# Designing a minibinder against the Skp chaperone of Leadbetterella byssophila

## The starting design and how it sat

The starting design was an 80-residue minibinder directed at the outer membrane chaperone Skp (OmpH) from Leadbetterella byssophila. Every structure here, and every judgement about binding, came from computation and not from experiment.

Target sequence: MEAMKYLSLGFLLMLSIGAFAQQGPGRASVNASRTAATQDRITQIKIAKLTADMKLTKVQAQKFWPIYDAFDLQRREIRREIRSLSRNFSEDDDAFKKQERIQDLKQKELDLTKRYKADFLKVISEQQYGIMLVSEERFNQTLLETLKERNKD

Starting binder: MRLLEFYYEAHEDGSQTLELLFEDSDGNVFTRRFRAPGDDSPESKEKRENMFRLLLFLALNLDNPDFKFDFDFDDLEEIE

Predicted complex (target, then binder):
Amino acid sequence: MEAMKYLSLGFLLMLSIGAFAQQGPGRASVNASRTAATQDRITQIKIAKLTADMKLTKVQAQKFWPIYDAFDLQRREIRREIRSLSRNFSEDDDAFKKQERIQDLKQKELDLTKRYKADFLKVISEQQYGIMLVSEERFNQTLLETLKERNKD
Amino acid sequence: MRLLEFYYEAHEDGSQTLELLFEDSDGNVFTRRFRAPGDDSPESKEKRENMFRLLLFLALNLDNPDFKFDFDFDDLEEIE
């Protein structure tokens, strides 16, 4: 199965090669050198950590990761729009209308999550789904902590 | 010493291995290998968490021109 086509040219240049290289069976390994982009290395580690934490079989991983990639892409697009609305506030803006749009986007994110939960559960168990949520949160927390330590001088 | 690349793998039995390829100041290239066991003991879980933290550190810093690899490996089991 081919990777989904879904990115702008600029965004694709940052991500496409890494995603393609990571479609092998298992997806619980990382091979990184100084020439690989930092985002690609982080993505490989996320895939490997979640695969290991969830104890995905090779068959499960092959079916799971395309679904996860599609879900995460759409979720990131929604979250990016929310962040843009939150940062671009000005005195001329109607704050009430902006907040209404943010609420609509948050509802869209909830609806997206519900739809994809059903798709995930066709491939993984309820226990594995719960582990996915916890592992994803822990990954994000650890990444933020590591970034703060790198910038702390 | 300079880290050139790394390779990580989580195995089906739950164990994890990490290989680091180094170049020393004399230009010699060598490998160091580490393992975290896959069982559910608190010690093994700690080793796997330490390996995850190391992986993120390496991912964020490998292409940094000011990067100095100065990690304390005492929390990881080195293997041959």

The binder's first strand ran alongside target A28 to S33, with backbone hydrogen bonds from binder F6, Y8 and A10. Its first helix laid F52, L55, L56 and L60 across a largely nonpolar helical surface that included target I42, I45, F139, L143 and L147. Around these contacts, binder E12, E49 and D63 formed salt bridges with target K58, R138 and R41, respectively.

Each round mutated the best binder so far, called the template, and was compared with it.

## Round 1: E5Y

Binder E5, on the first strand, rested against target S33. Replacing it with tyrosine was predicted to be neutral, so the template stayed. The ring found no steady partner, which suggests that the glutamate contributed little in this pose.

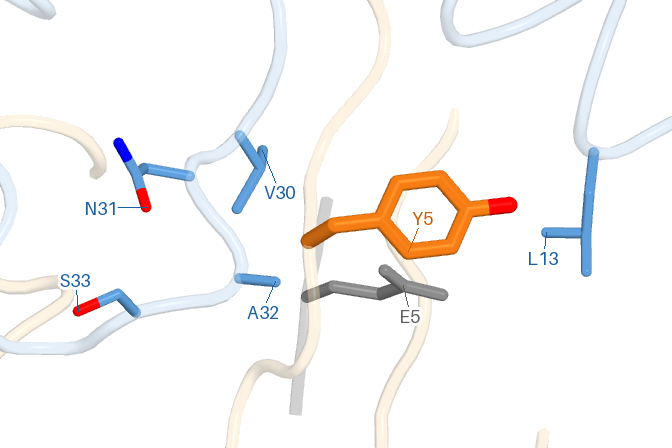
E5Y near target N31, A32 and S33, with the old side chain gray, the new one orange and target residues blue. These views use one predicted model apiece and draw its polar contacts as dashes; the discussion ignores those that don't recur across predictions.

## Round 2: D63F

Binder D63, in the loop after the helix, hydrogen-bonded to target T38 and formed a salt bridge with R41. With phenylalanine there, the modelled interaction became much weaker, and the binder could not be placed reliably. A nonpolar ring can make neither bond, so the mutation probably removed an anchor.

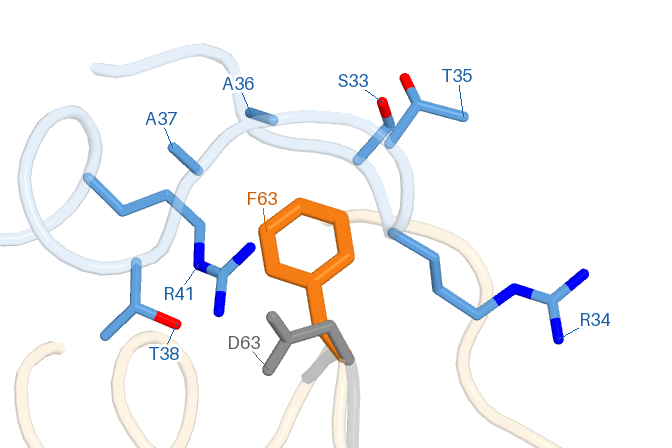
D63F, laid onto the earlier design's pose, near target R34, T38 and R41.

## Round 3: L4I

Binder L4, on the first strand, only grazed target S33 and R34. Isoleucine made no appreciable difference to the prediction and was not kept. It brushed target V30 instead, remaining marginal to the interface. The salt bridge from binder E12 to target K58 disappeared at no evident cost.

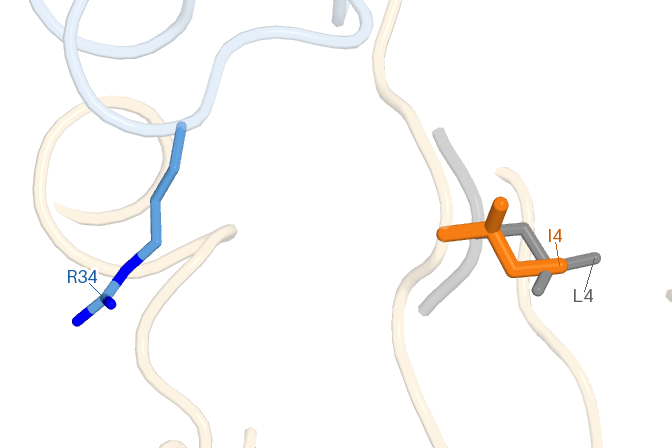
L4I beside target R34.

## Round 4: L3I/E49D

Binder L3 lay lightly against target R34, while E49, on the helix, paired with target R138. The double mutation was predicted to be neutral and was dropped. Binder I3 and L4 gained backbone hydrogen bonds to target R34, but the shorter D49 had no steady partner. Either the salt bridge mattered little or the gains offset its loss.

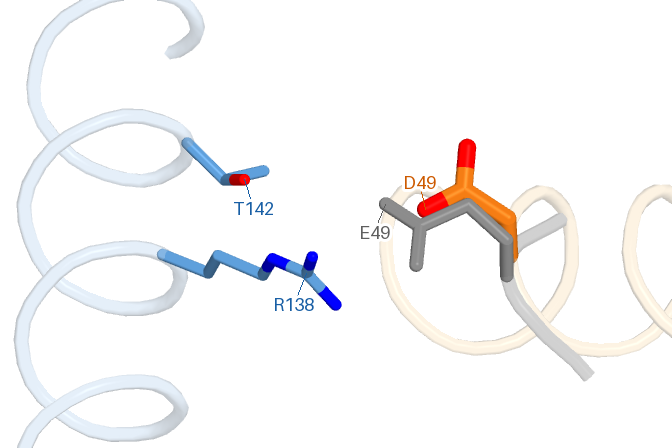
E49D near target R138 and T142.

## Round 5: E5Q

This mutation removed the charge from binder E5, still lying against target S33, while preserving its length. The modelled interaction was about as strong as before, and the template stood. Glutamine kept the contact and added a hydrogen bond to target N31. As with tyrosine, this pose seemed not to need an acid here.

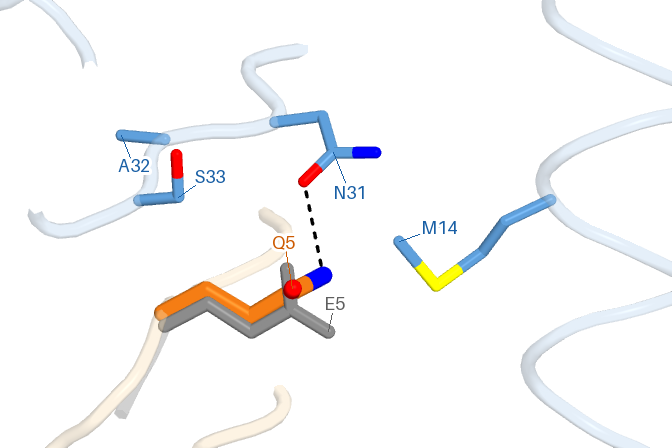
E5Q near target N31, A32 and S33, with the old binder laid onto the new pose.

## Round 6: R53W/A59Y

On the helix, binder R53 sat near the like charge of target R138, and A59 lay against target R41, hydrogen-bonding to it through the backbone. Introducing both aromatics was predicted to be strongly deleterious. No dependable pose emerged. Tyrosine may have been too large for the alanine's space, but the two mutations could not be judged separately.

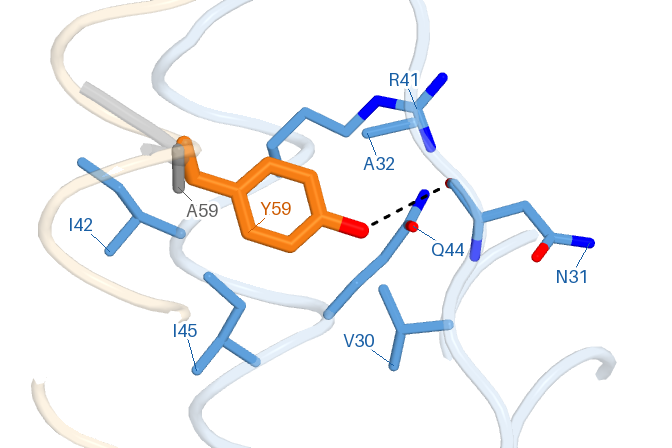
A59Y near target R41, I42, Q44 and I45.

## Round 7: L56Y

Binder L56 sat mid-helix among target I45, F139, T142 and L143. Tyrosine weakened the modelled interaction. It reached target T146 but gave up L143, and neighbouring binder F52 lost target F139 and T142. The larger ring probably pushed apart a patch that leucine already filled well.

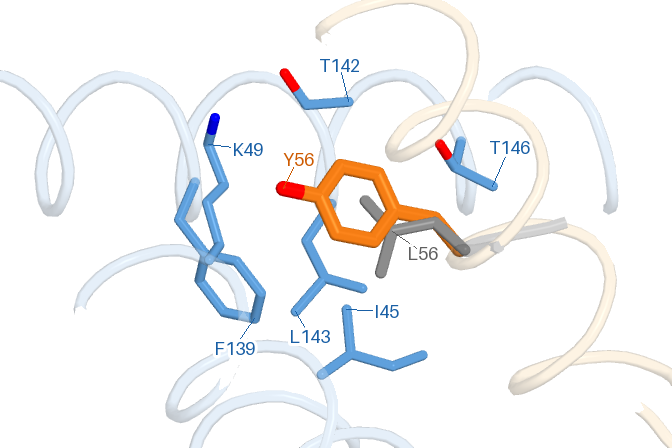
L56Y among target I45, F139, T142, L143 and T146.

## Round 8: Y8K

Binder Y8 contacted target V30 and A48, and its backbone paired with that of V30. Lysine was predicted to be deleterious. The binder shifted, K8 only skimmed target A48, and binder E5 and F6 lost target S33 and V30, respectively. A long cation may be a poor match for a site near target R41 and K49.

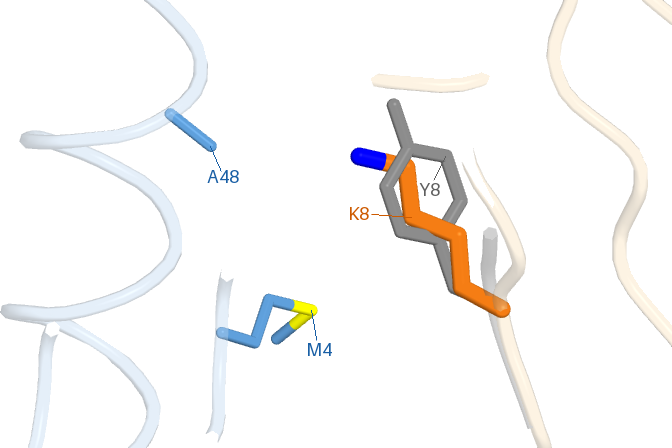
Y8K near target M4 and A48, with the old binder laid onto the new pose.

## Round 9: Y7A/L62I

Binder Y7 lay against target S29 and N31, and loop residue L62 touched target A32, S33, R34 and R41. Together the mutations were predicted to be beneficial, and the variant became the template. Binder A7 only brushed target V30 and N31, while I62 made a backbone hydrogen bond to target R34. Reduced side-chain contact does not readily explain a gain, and neither mutation could be credited alone.

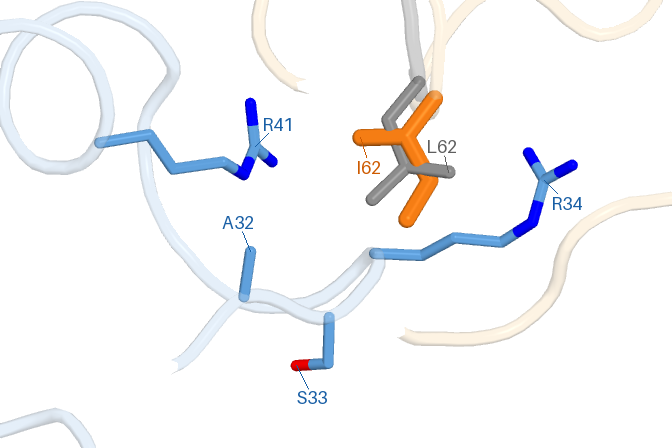
L62I near target A32, S33, R34 and R41, with the old binder laid onto the new pose.

## Round 10: Y8N

In the new template, binder Y8 still paired with the backbone of target V30 and touched V30 and A48. With asparagine the modelled interaction grew stronger, and the mutation was carried forward.

The binder moved, leaving N8 in slight contact with target Q44, I45 and A48, while binder A10 settled against target A48, T51 and A52. The benefit probably came from this new seating of the strand on the target helix. A short, uncharged polar residue may have allowed a fit that neither tyrosine nor lysine did.

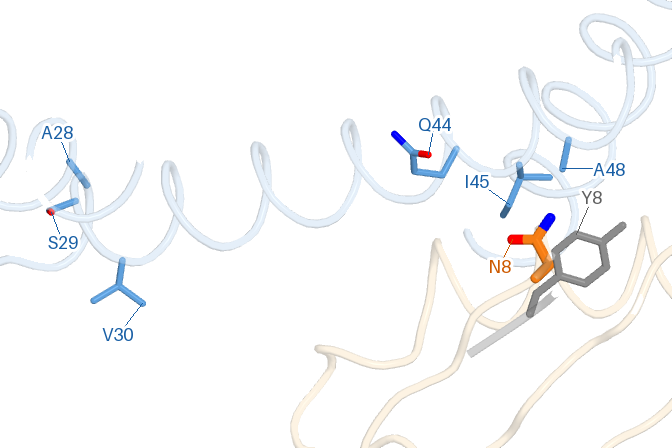
Y8N with target V30, Q44, I45 and A48.

## Round 11: E5D

In the shifted pose, binder E5 formed a salt bridge with target R41. Shortening it to aspartate was predicted to be highly deleterious. The bridge survived, but binder I62 lost target R41, and Q16, on the second strand, lost target A48. Holding the bridge with a shorter side chain may have pulled nearby contacts out of place. The tolerance seen earlier at this position belonged to a different pose.

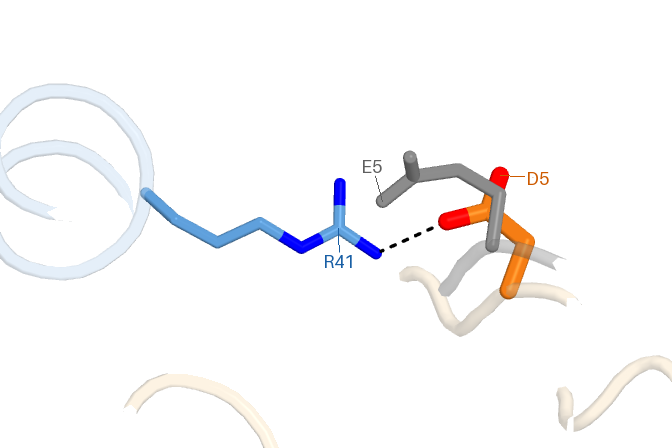
E5D beside target R41.

## Round 12: N8L

Binder N8 made only glancing contact with target Q44, I45 and A48. Leucine left the modelled interaction far weaker. Although it lay against target A48, the binder shifted, with A10 losing target T51 and Q16 losing both its side-chain contact and its hydrogen bond at target A48. Like tyrosine and lysine, leucine is bulkier than asparagine and may have kept the strand from seating closely.

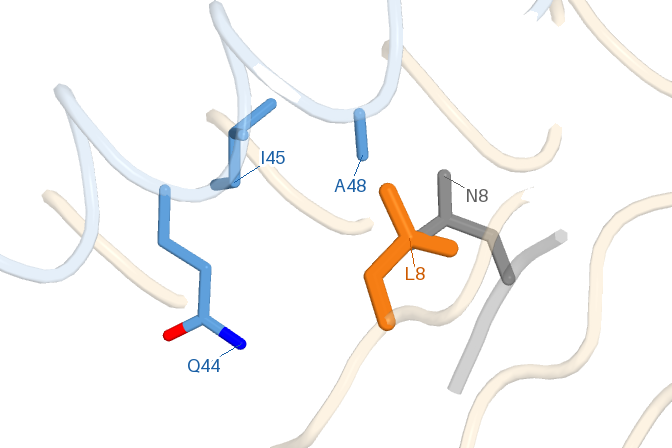
N8L near target Q44, I45 and A48.

## Round 13: L60R

Binder L60, near the end of the helix, contacted target T146, L147 and R150, with a backbone hydrogen bond to R150. Arginine was predicted to be severely deleterious. It still touched target L147 and hydrogen-bonded to the backbone of T146, but it brought a positive charge next to target R150. Repulsion, together with the loss of a compact nonpolar side chain, was the likely cause.

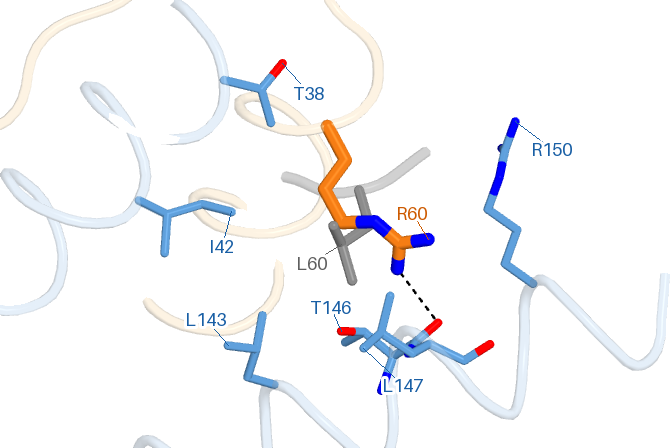
L60R among target L143, T146, L147 and R150.

## Round 14: D13E

Binder D13, in the loop after the first strand, scarcely reached target K55. Lengthening it to glutamate was neutral in the prediction, and the template was unchanged. The contact stayed just as faint, consistent with a position on the fringe of the interface.

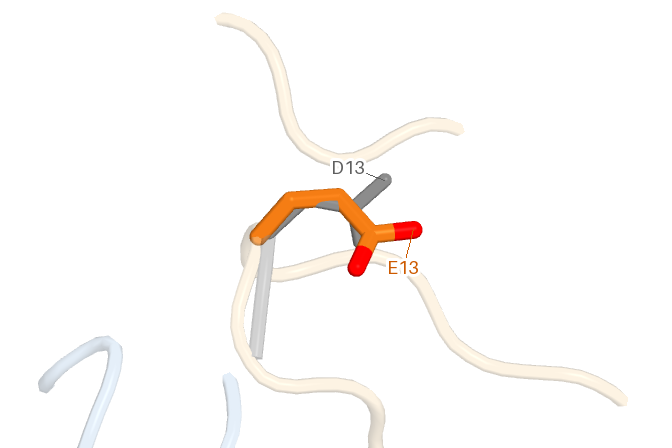
D13E, with the old binder laid onto the new pose and no target residue close enough to draw.

## Round 15: L56F/N61T

Binder L56 lay among target I45, F139, T142 and L143, and N61 rested on target R150. The modelled interaction weakened sharply with this pair. Binder F56 kept the leucine's partners and added target T146, but binder F52 again lost target F139 and T142, while T61 hardly met target R150. The echo of L56Y suggests that a ring at 56 crowds F52, although N61T may have shared the blame.

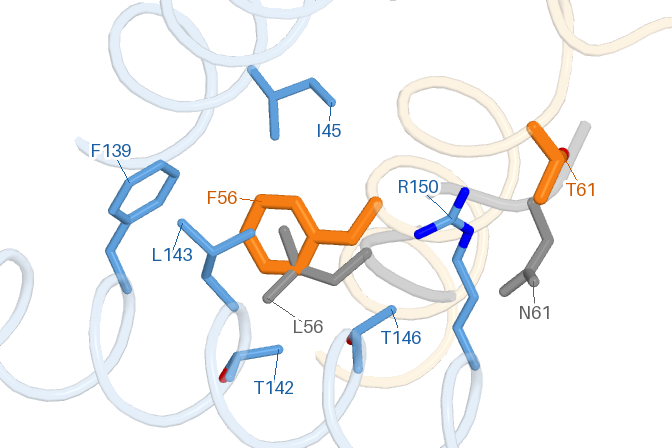
L56F/N61T with target I45, F139, T142, L143, T146 and R150.

## Round 16: E5D/R53L

Binder E5 paired with target R41. Binder R53, though near target R138, now lay against target T142 and formed a salt bridge with E145. The combination was predicted to be strongly deleterious. The pose moved, neither new residue held a steady contact, and binder D63 lost its bridge to target R41. Since E5D alone had carried a large predicted penalty, this round said little about R53L.

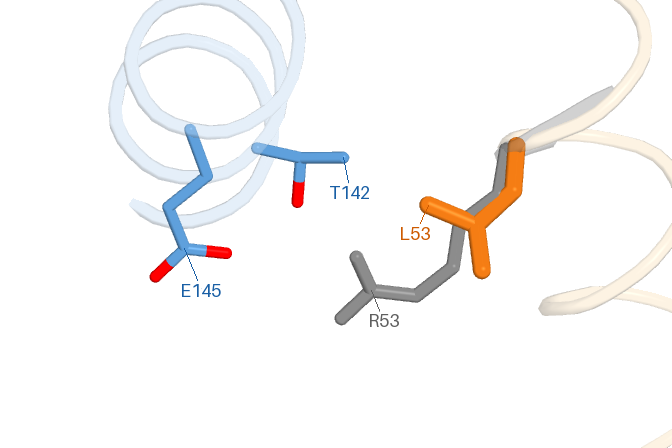
R53L near target T142 and E145.

## Round 17: A59V

Binder A59 sat in light contact with target T38, R41, I42 and I45. Valine made the modelled interaction much weaker. It pressed more fully against target R41, I42 and I45, but binder I62 lost target R41, and binder A10 and Q16 lost target A52 and A48, respectively. The branched side chain probably acted as a wedge, a reading that also fits the earlier variant containing A59Y.

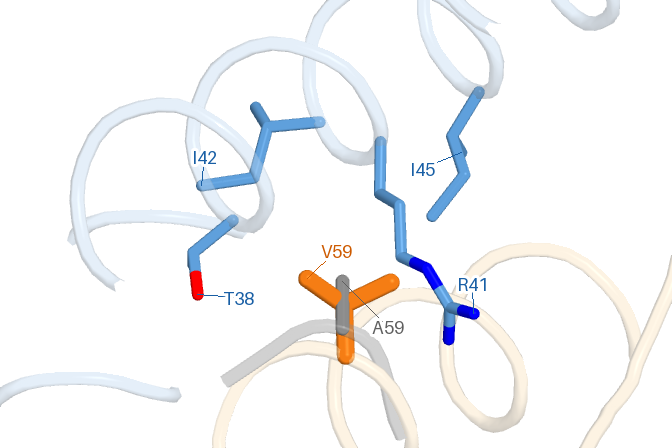
A59V among target T38, R41, I42 and I45.

## Round 18: H11F

Binder H11, at the end of the first strand, just brushed target A52. Phenylalanine was predicted to be beneficial and entered the template. Its contact with A52 was equally slight, and binder Q16 lost its hydrogen bond to the backbone of target A48. The contacts did not account for the improvement.

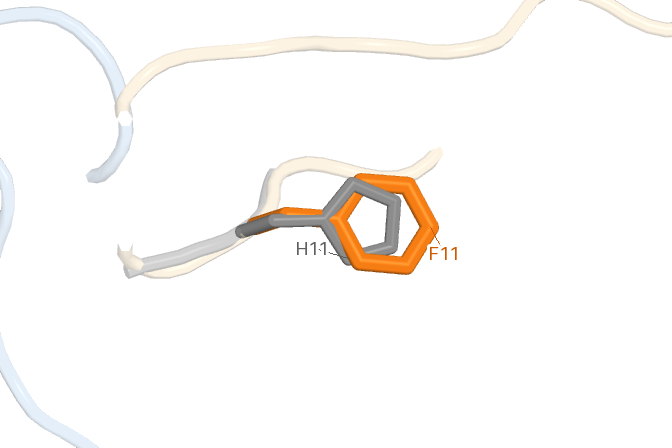
H11F, with no target residue close enough to draw.

## Round 19: F52I/L55A

Binder F52 spanned target I45, K49, F139 and T142, and L55 also touched target I45. Shrinking both was predicted to be neutral, so the template was retained. Binder I52 kept all but T142, and A55 still reached target I45. Binder E49 gained a hydrogen bond to target T142 and binder L56 reached target I42, which may have compensated for the lost bulk.

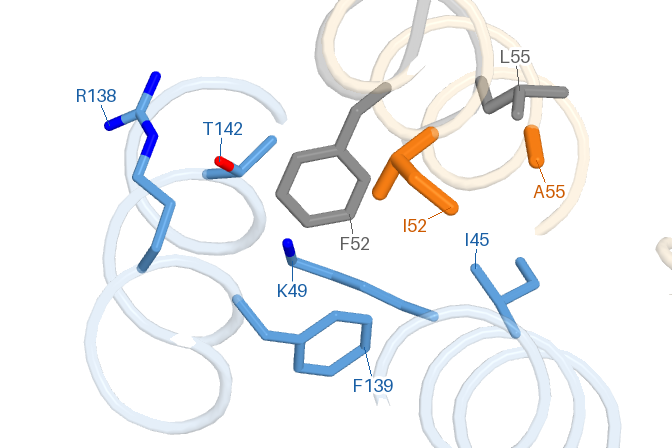
F52I/L55A with target I45, K49, R138, F139 and T142.

## The final design

The best design was the template from round 18, carrying Y7A/Y8N/H11F/L62I. Its modelled interaction was far stronger than that of the starting design, and its interface was predicted with confidence.

Final binder: MRLLEFANEAFEDGSQTLELLFEDSDGNVFTRRFRAPGDDSPESKEKRENMFRLLLFLALNIDNPDFKFDFDFDDLEEIE

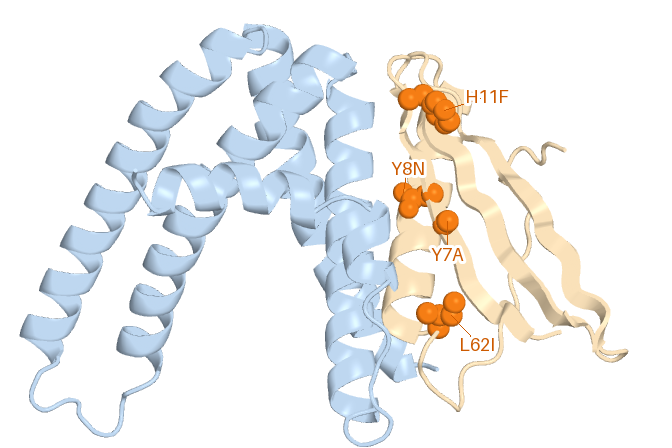
The final complex, with the target pale blue, the binder pale orange and side chains that differ from the start as orange spheres.

## What the predictions favored against this target

The predictions favored a nonpolar helix face, built from binder F52, L55, L56 and L60, over target I45, F139, T142, L143, T146 and L147. Leucine suited positions 56 and 60, and alanine suited the tight space at 59. Smaller nonpolar residues were tolerated together at 52 and 55.

Target R41 was the main polar anchor, met by binder D63 and, in the final pose, by a full-length glutamate at 5. At the edge, binder E49 and R53 paired with target R138 and E145, though neither was shown to be essential. On the first strand, the short, polar N8 was preferred, apparently letting binder A10 and Q16 lie against target A48 and A52. Binder F11 and the A7/I62 pair were also favored, for reasons the contacts left unclear.

The predictions argued against rings at binder 56, extra bulk at 59, long or bulky residues at 8, a positive charge at 60, a shortened acid at 5 and a nonpolar replacement for D63. Larger side chains repeatedly gained a local contact while their neighbours lost others, so the fit of the whole face appeared to matter more than any added contact.